Designing a nanobody against a bacterial flavodoxin-like protein

The target is a bacterial flavodoxin-like domain-containing protein: MAKELVLYFSVYGTSKIVAEEIAKQTGADIREIEPVIPYDSNRDHYNALTRLAKKEHDEDQRPAIKNRIDITAYDRIYLGYSMWWYTFPMIIYTLFEQYDFSGKTIIPFNTHMCSKDGGTYKTIRELAPGQGCSKVCPSQCETRRTIPRRQ

The starting nanobody, numbered sequentially along its chain: QVQLVESGGGSVQAGGSLRLSCVASGDIRSLNARGWFRQAPGKEREGVAALLALDGYPYYADSVKGRFTVSLDNAKNTVYLQMNSLKPEDTALYYCAASTSDSDDYLSVSKYNYWGQGTQVTVSA

Predicted starting complex, target first:
């Protein structure tokens, strides 16, 4: 049996809600990707986060991950994130640089995006060569909290 | 420079559905928000829905929540407005818009720099 992990990054909680539902339905373990420098989760400060995220992207930054995430025991990983500035948040690049996803199946899910993968599946394959990426069946967009089906 | 072209307008009876499309070209990676606006005869233009660049978070006017869905196909640079359970009061000229402003009101007309020509939606009783 494939051991399964739900691994997610969430500032405003929307990816967390989906991640928790996937874990409930699949029985997978669940882990949050926690940044060393926390992002401001106060929605009144949305514009400041928008500018910070743009700067991270334009400067190709690698925000540090605070928590230790042991992926070695898992064969299948549901990877959850919001799209940030038309791609995934830069901390996801940090994740792929610090952990070896070789030989693992990665099932990405994103929230509040209607594009199928927005190019992020190709980027995931480039960052984790040799991984077995199962086809993800996202909804027309993330307008309904549709959970990716296992393939 | 950003150019926006809407399509998908038309006539439907109340309770029907339509899907509007807005194709963007130019410097689209600089946009803080993509939005849909509408103007009914004799009324001012009003915000309907917006998608925020930071996280793709959708924002809706109260009058359309639960009936309309805004979405983005990033590969095609296309924003959609899926309009379900249409009512005669949804009859309007619908505009696609884009903003380079980090506004705290993404449904305000004044915060949007780029506009399409509009596509007509007519909902008959």
């Amino acid at each position: 049996m494939a051991k399964e992990l739900v691994l997610y990054f969430s500032v405003y909680g929307t990816s967390k809600i989906v991640a928790e539902e996937i874990a409930k339905q699949t029985g997978a373990d669940i882990r949050e990707i926690e940044p060393v420098i926390p992002y401001d989760s106060n929605r009144d400060h949305y514009n400041a986060l928008t500018r910070l995220a743009k700067k991270e992207h334009d400067e190709d930054q690698r925000p540090a991950i605070k928590n230790r995430i042991d992926i070695t025991a898992y064969d299948r990983i549901y990877l959850g994130y919001s799209m940030w500035w038309y791609t995934f948040p830069m901390i996801i690049y940090t994740l792929f640089e610090q952990y070896d996803f070789s030989g693992k199946t990665i099932i990405p899910f994103n929230t509040h995006m209607c594009s199928k993968d927005g190019g992020t599946y190709k980027t995931i394959r480039e960052l984790a060569p040799g991984q077995g990426c199962s086809k993800v069946c996202p909804s027309q967009c993330e307008t309904r909290r549709t959970i990716p089906r296992r393939q | 420079q950003v150019q926006l072209v809407e399509s998908g307008g038309g006539s439907v009876q109340a309770g029907g559905s339509l899907r509007l499309s807005c194709v963007a070209s130019g410097d689209i990676r600089s946009l803080n928000a993509r939005g849909w606006f509408r103007q009914a005869p004799g009324k001012e233009r009003e915000g309907v829905a917006a998608l925020l660049a930071l996280d793709g978070y959708p924002y809706y006017a109260d009058s359309v929540k639960g009936r309309f869905t805004v979405s983005l196909d990033n590969a095609k640079n296309t924003v959609y407005l899926q309009m379900n359970s249409l009512k005669p009061e949804d009859t309007a000229l619908y505009y696609c818009a884009a903003s380079t402003s980090d506004s705290d009101d993404y449904l305000s007309v004044s915060k949007y720099n780029y506009w399409g020509q509009g596509t007509q939606v007519t909902v008959s009783a």

Every structure and change in binding described here is computed, not measured.

What happens when Y106G removes a CDR3 side chain that hydrogen-bonds to the target's Asn47? Result: predicted binding is essentially unchanged, and the starting design remains the reference. Gly106 makes no lasting contact, so that bond appears dispensable.

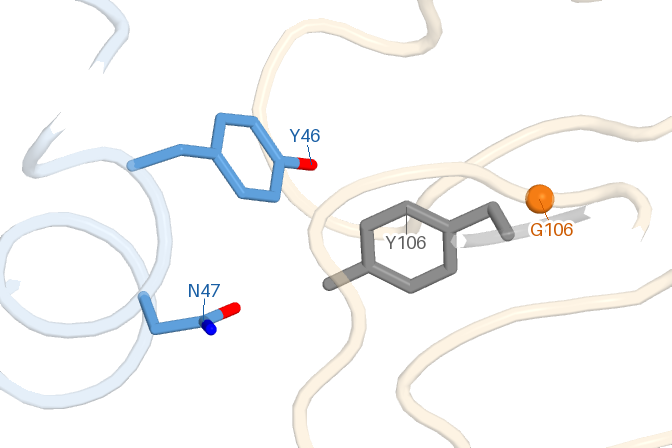
Y106G near the target's Tyr46 and Asn47; close-ups show old side chains in gray, new ones in orange and target residues in blue. The close-ups each come from a single predicted structure, whose polar contacts are dashed; only those that persist from model to model count as bonds in the text.

What about D102S with S103Y? Asp102 rests against the target's Asn47 and forms a salt bridge with its Arg51, while Ser103 only grazes Asn47. Result: the design underperforms in silico and cannot be placed reliably on the target. Either the lost charge pair or the added bulk could be responsible.

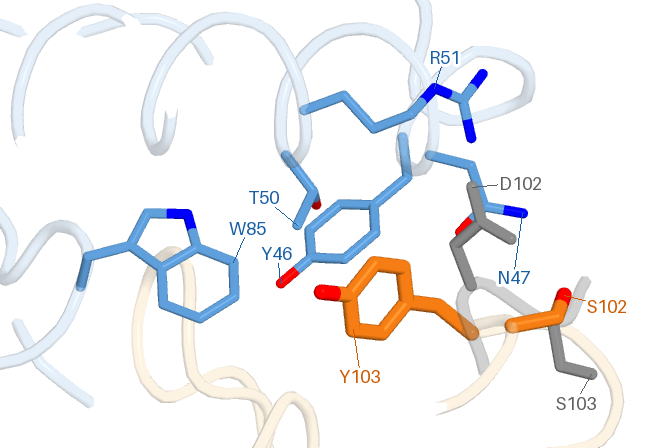
D102S and S103Y near the target's Asn47 and Arg51.

How do G56L and K111R fare? Gly56, in CDR2, brushes the target's Met83, His112 and Met113, and Lys111 has no stable contact. Result: the pair is predicted to improve binding and becomes the reference. Leu56 lies against the target's Tyr86, while Arg111 stays out of contact. Added hydrophobic packing is a plausible reason, though neither substitution is tested alone.

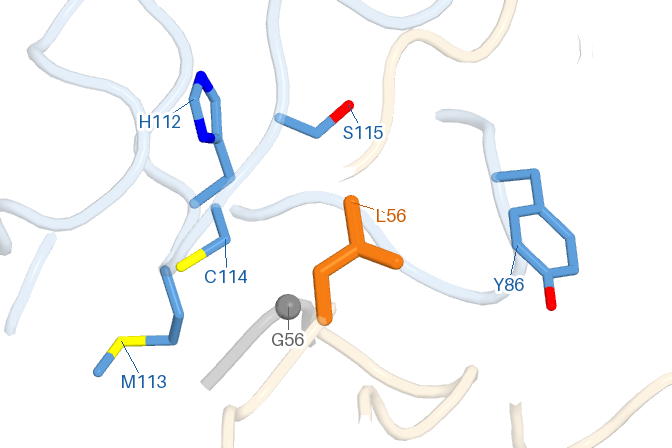
G56L near the target's Tyr86, His112 and Met113.

What follows from R34M, L54I and L56A? Arg34 skims the target's Tyr86 and Leu56 presses on it. Leu54 sits among the target's Tyr46, Leu49, Thr50 and Trp84, with a backbone bond to Trp85. Result: the design underperforms badly in silico, and no dependable pose emerges. Reshaping one leucine while shortening the other may undermine CDR2 packing, but R34M could also contribute.

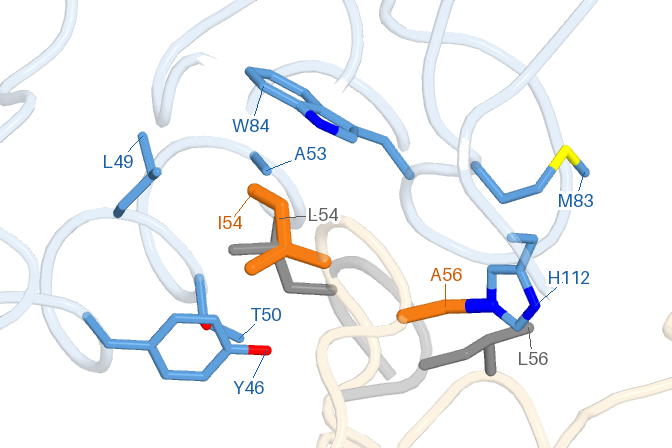
L54I and L56A near the target's Tyr46, Leu49, Met83 and Trp84.

And R29Y, R34M and L56G? All three old residues meet the target's Tyr86, Arg34 only lightly. Result: they are predicted to impair binding severely, leaving the pose uncertain. The starting design docks with Gly56, so that reversal alone seems insufficient. R34M is common to this design and the previous one, which makes it a suspect without isolating it.

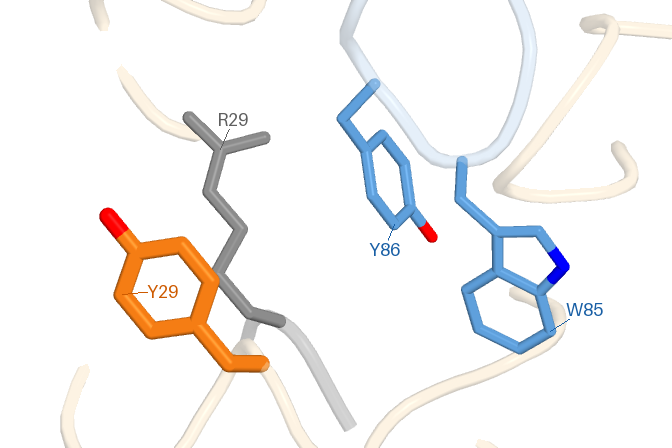
R29Y near the target's Trp85 and Tyr86, with the variant laid onto the earlier design's pose.

What does one extra methylene do in D55E? Asp55 forms a salt bridge with the target's Arg43, and both hydrogen-bonds to and leans on its Tyr46. Result: Glu55 outperforms it in silico, giving a new reference. It trades those partners for packing on the target's Tyr12 and Trp84, hydrogen bonds to Ser82 and Trp84, and a backbone bond to Met83. The charge is the same, so longer reach probably explains the gain.

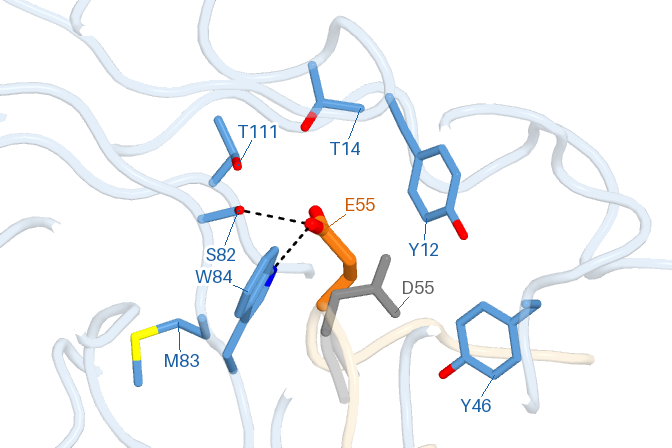
D55E near the target's Tyr12, Tyr46, Ser82 and Trp84.

What if R29Y is joined by L52G and Y106F? Arg29 lies on the target's Tyr86, Leu52 lies on its Tyr46, and Tyr106 now just grazes its Tyr46 and Asn47. Result: predicted binding improves, and all three enter the reference. Tyr29 keeps the Tyr86 contact, Gly52 hardly reaches Tyr46, and Phe106 settles against it. Trimming position 52 may make room for aromatic packing, though the credit cannot be divided.

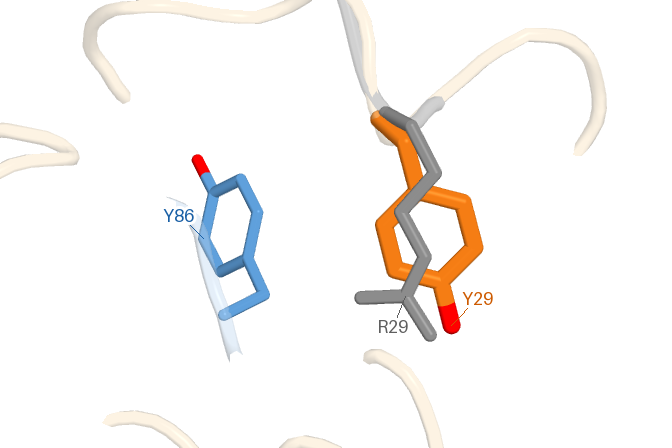
R29Y beside the target's Tyr86.

How do the polar substitutions Y29H and A53S behave? Tyr29 contacts the target's Tyr86, and the binder's Ala53 nestles against Trp85 and Tyr86, bonding backbone to backbone with Trp85. Result: the design falls far behind the reference in silico. Ser53 keeps those contacts and adds a backbone bond to the target's Tyr46, but His29 only brushes Tyr86 and the binder's Arg34 loses its packing there. This aromatic patch may prefer less polar partners.

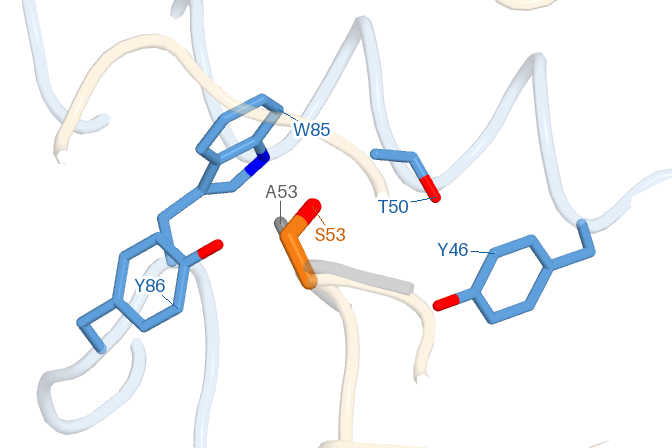
A53S near the target's Tyr46, Trp85 and Tyr86.

What about A53S with L54I and Y57D? The binder's Ala53 sits on the target's Trp85 and Tyr86, Leu54 occupies the pocket by Trp84, and Tyr57 rests on Arg43 and Tyr46. Result: the combination is predicted to impair binding. Ile54 keeps leucine's partners and Asp57 gains a salt bridge to the target's Arg144, but binder residues 34, 53 and 56 all lose their packing on Tyr86. The new charge pair apparently cannot compensate.

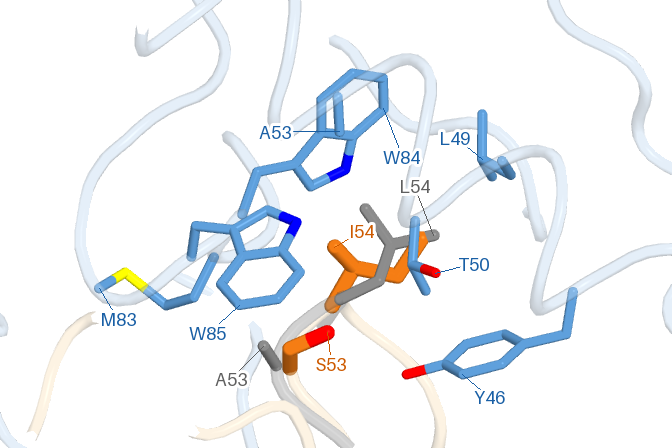
A53S and L54I near the target's Tyr46, Trp84 and Trp85.

Does charge matter at Asn32, which touches the target's Trp85 and is replaced in N32D? Result: the design performs on a par with the reference in silico and is not kept. Asp32 retains the contact, suggesting that shape counts for more than charge here.

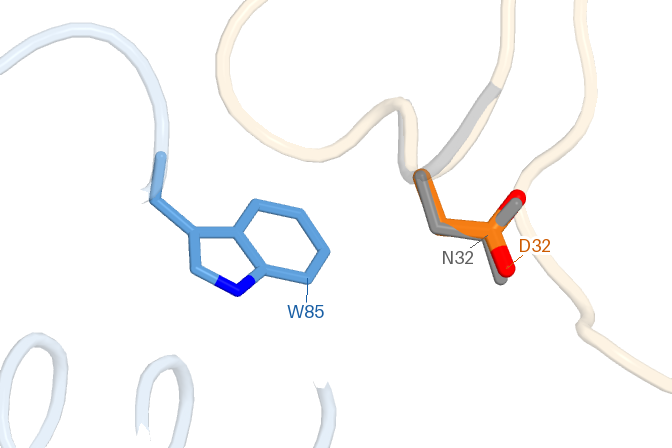
N32D beside the target's Trp85.

What do three aromatic substitutions, S30W, A53Y and P58Y, bring? Ser30 skims the target's Trp85, the binder's Ala53 fits against Trp85 and Tyr86, and Pro58 meets the target's Met113. Result: predicted binding is greatly impaired, with no trustworthy pose. Crowding at the close-fitting position 53 is one possibility, but any of the three may be to blame.

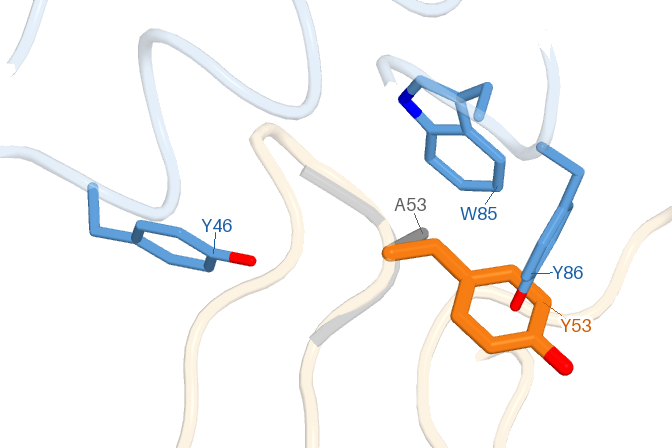
A53Y near the target's Tyr46, Trp85 and Tyr86, with the variant laid onto the earlier design's pose.

And S30D alone, at that same light contact with the target's Trp85? Result: predicted binding holds level, and the reference stands. Asp30 forms a salt bridge with the target's Lys54. Such a pair may gain little because both charges already interact well with water.

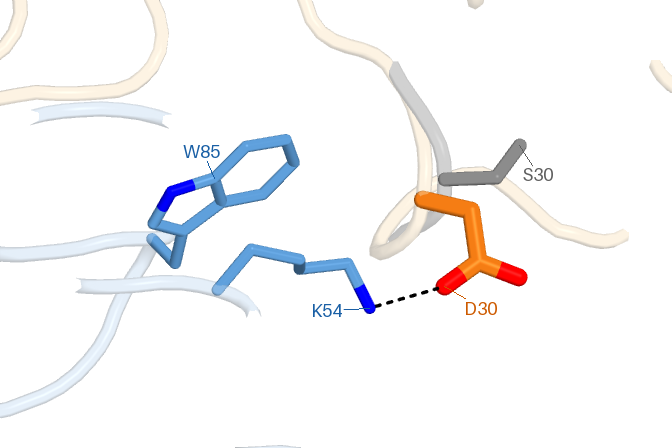
S30D near the target's Lys54 and Trp85.

How do L51F and F106L compare with the reference? Leu51 has no steady partner on the target, whereas Phe106 lies against its Tyr46. Result: they underperform in silico. Neither new residue holds a contact, and the binder's Arg34 slips from the target's Tyr86. Losing the ring may matter, but Gly106 was tolerated in the starting design, so an indirect effect of Phe51 is also possible.

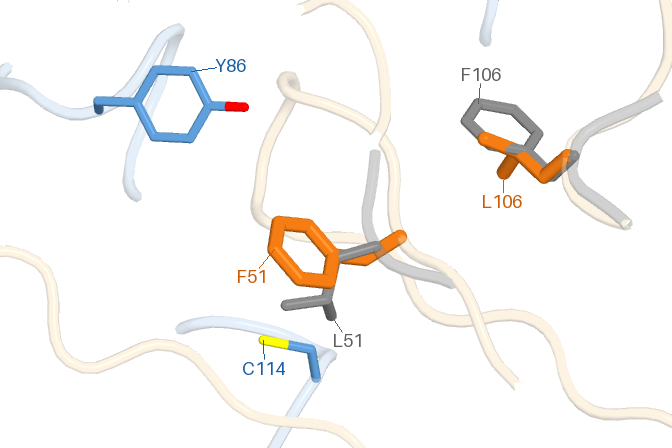
F106L and L51F with the target's Tyr86 and Cys114, the old binder laid onto the new pose.

What comes of L31I with L54H? Leu31 bonds through its backbone to the target's Tyr86, and Leu54 fills the pocket of Tyr46, Leu49, Thr50 and Trp84. Result: the pair is predicted to impair binding sharply. Both new residues keep the old partners, so the contacts do not explain the drop. Burying a polar histidine in a largely nonpolar pocket may be costly, though L31I cannot be excluded.

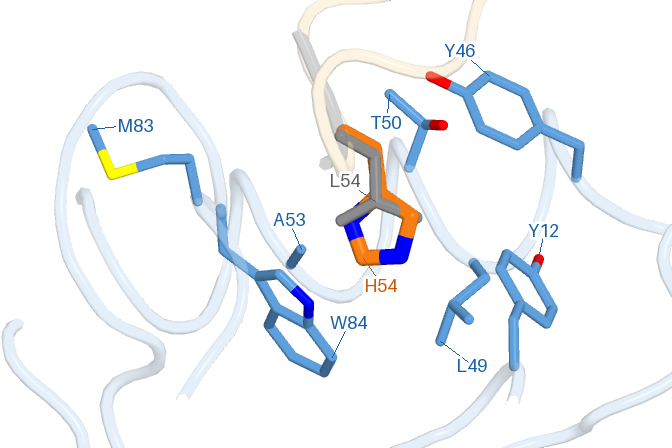
L54H among the target's Tyr46, Leu49, Thr50 and Trp84.

What happens when G52V adds a side chain where glycine scarcely touches the target's Tyr46? Result: this single substitution underperforms by a wide margin in silico. Val52 gains packing on Tyr46, but the binder's Tyr57 loses it. Leucine was accommodated here in earlier designs, so valine's branching near the backbone, or crowding in the revised interface, may be the trouble.

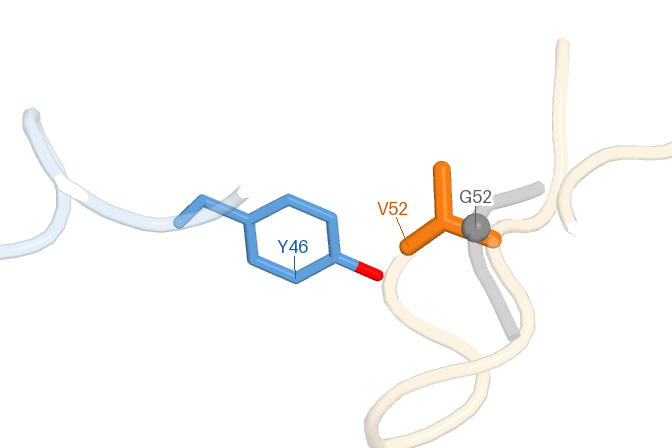
G52V beside the target's Tyr46.

What about A53P and Y59F? The binder's Ala53 adjoins the target's Trp85 and Tyr86, and Tyr59 brushes its Tyr46. Result: the design is predicted to impair binding. Pro53 packs against the target's Tyr46, Thr50 and Trp85, and Phe59 against Tyr46. However, binder residues 53, 56 and 74 each lose a contact with Tyr86, which may outweigh those gains.

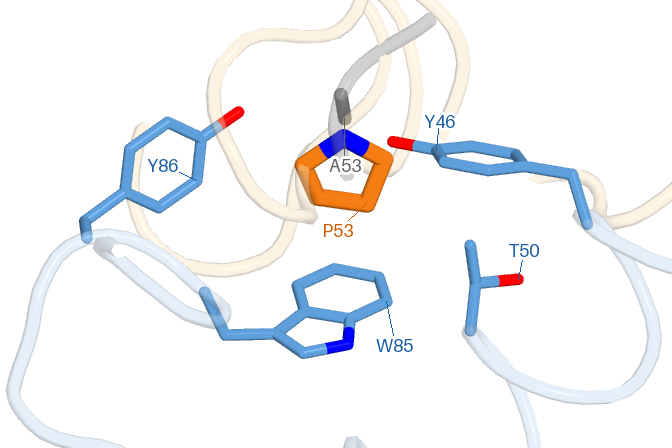
A53P near the target's Tyr46, Thr50, Trp85 and Tyr86.

How does L54F alone fare, replacing the leucine held by the target's Tyr46, Leu49, Thr50 and Trp84? Result: it underperforms heavily in silico. Phe54 additionally reaches the target's Ala53 and Trp85, yet the neighbouring Glu55 loses its packing on Ser82 and its backbone bond to Met83. The larger ring probably fits only by displacing the loop.

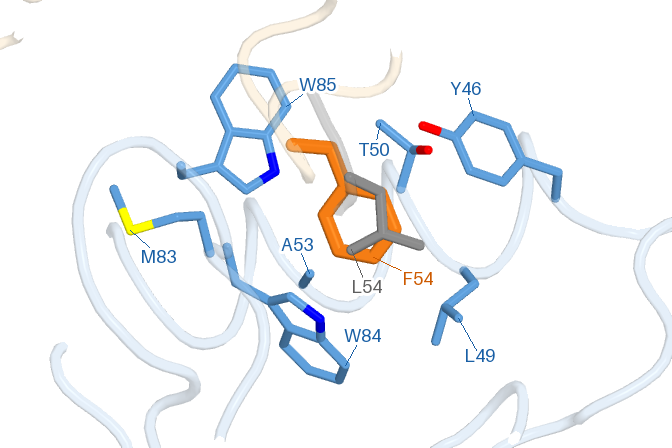
L54F among the target's Tyr46, Leu49, Ala53, Trp84 and Trp85.

The best design overall carries R29Y, L52G, D55E, G56L, Y106F and K111R. It far outperforms the start in silico, although its predicted interface is only moderately certain: QVQLVESGGGSVQAGGSLRLSCVASGDIYSLNARGWFRQAPGKEREGVAALGALELYPYYADSVKGRFTVSLDNAKNTVYLQMNSLKPEDTALYYCAASTSDSDDFLSVSRYNYWGQGTQVTVSA

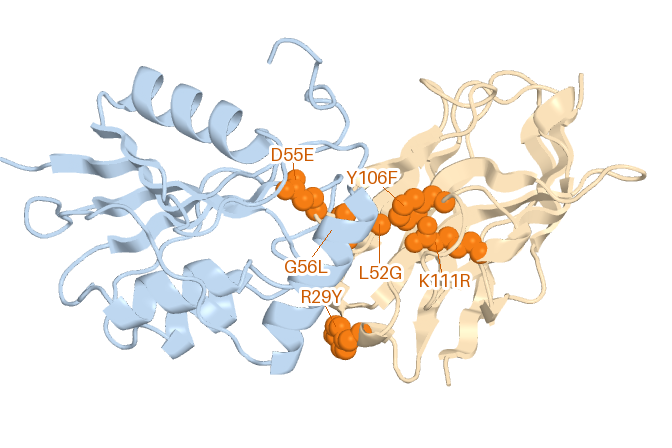
The whole final complex, with the target pale blue, the binder pale orange and side chains that differ from the start as orange spheres.

What, then, does this target want? The predictions favor an interface centred on CDR2. Leucine at 54 suits the pocket beside the target's Trp84, and glutamate at 55 reaches its Tyr12, Ser82 and Met83. Small residues, Gly52 and Ala53, sit by the target's Tyr46 and Trp85. Its Tyr86 is best surrounded by the binder's Tyr29, Arg34, Ala53, Leu56 and framework Leu72, while Tyr57 and Phe106 cover Tyr46 and Asp102 pairs with Arg51. Several of these preferences rest on combined substitutions and are less secure.

The predictions argue most directly against valine at 52 and phenylalanine at 54, and more tentatively against other replacements at 34, 53 and 54 or anything that loosens packing on the target's Tyr86. Added acidic residues at 30 or 32 bring no expected gain. A new contact seems worth having only when its neighbours keep their fit.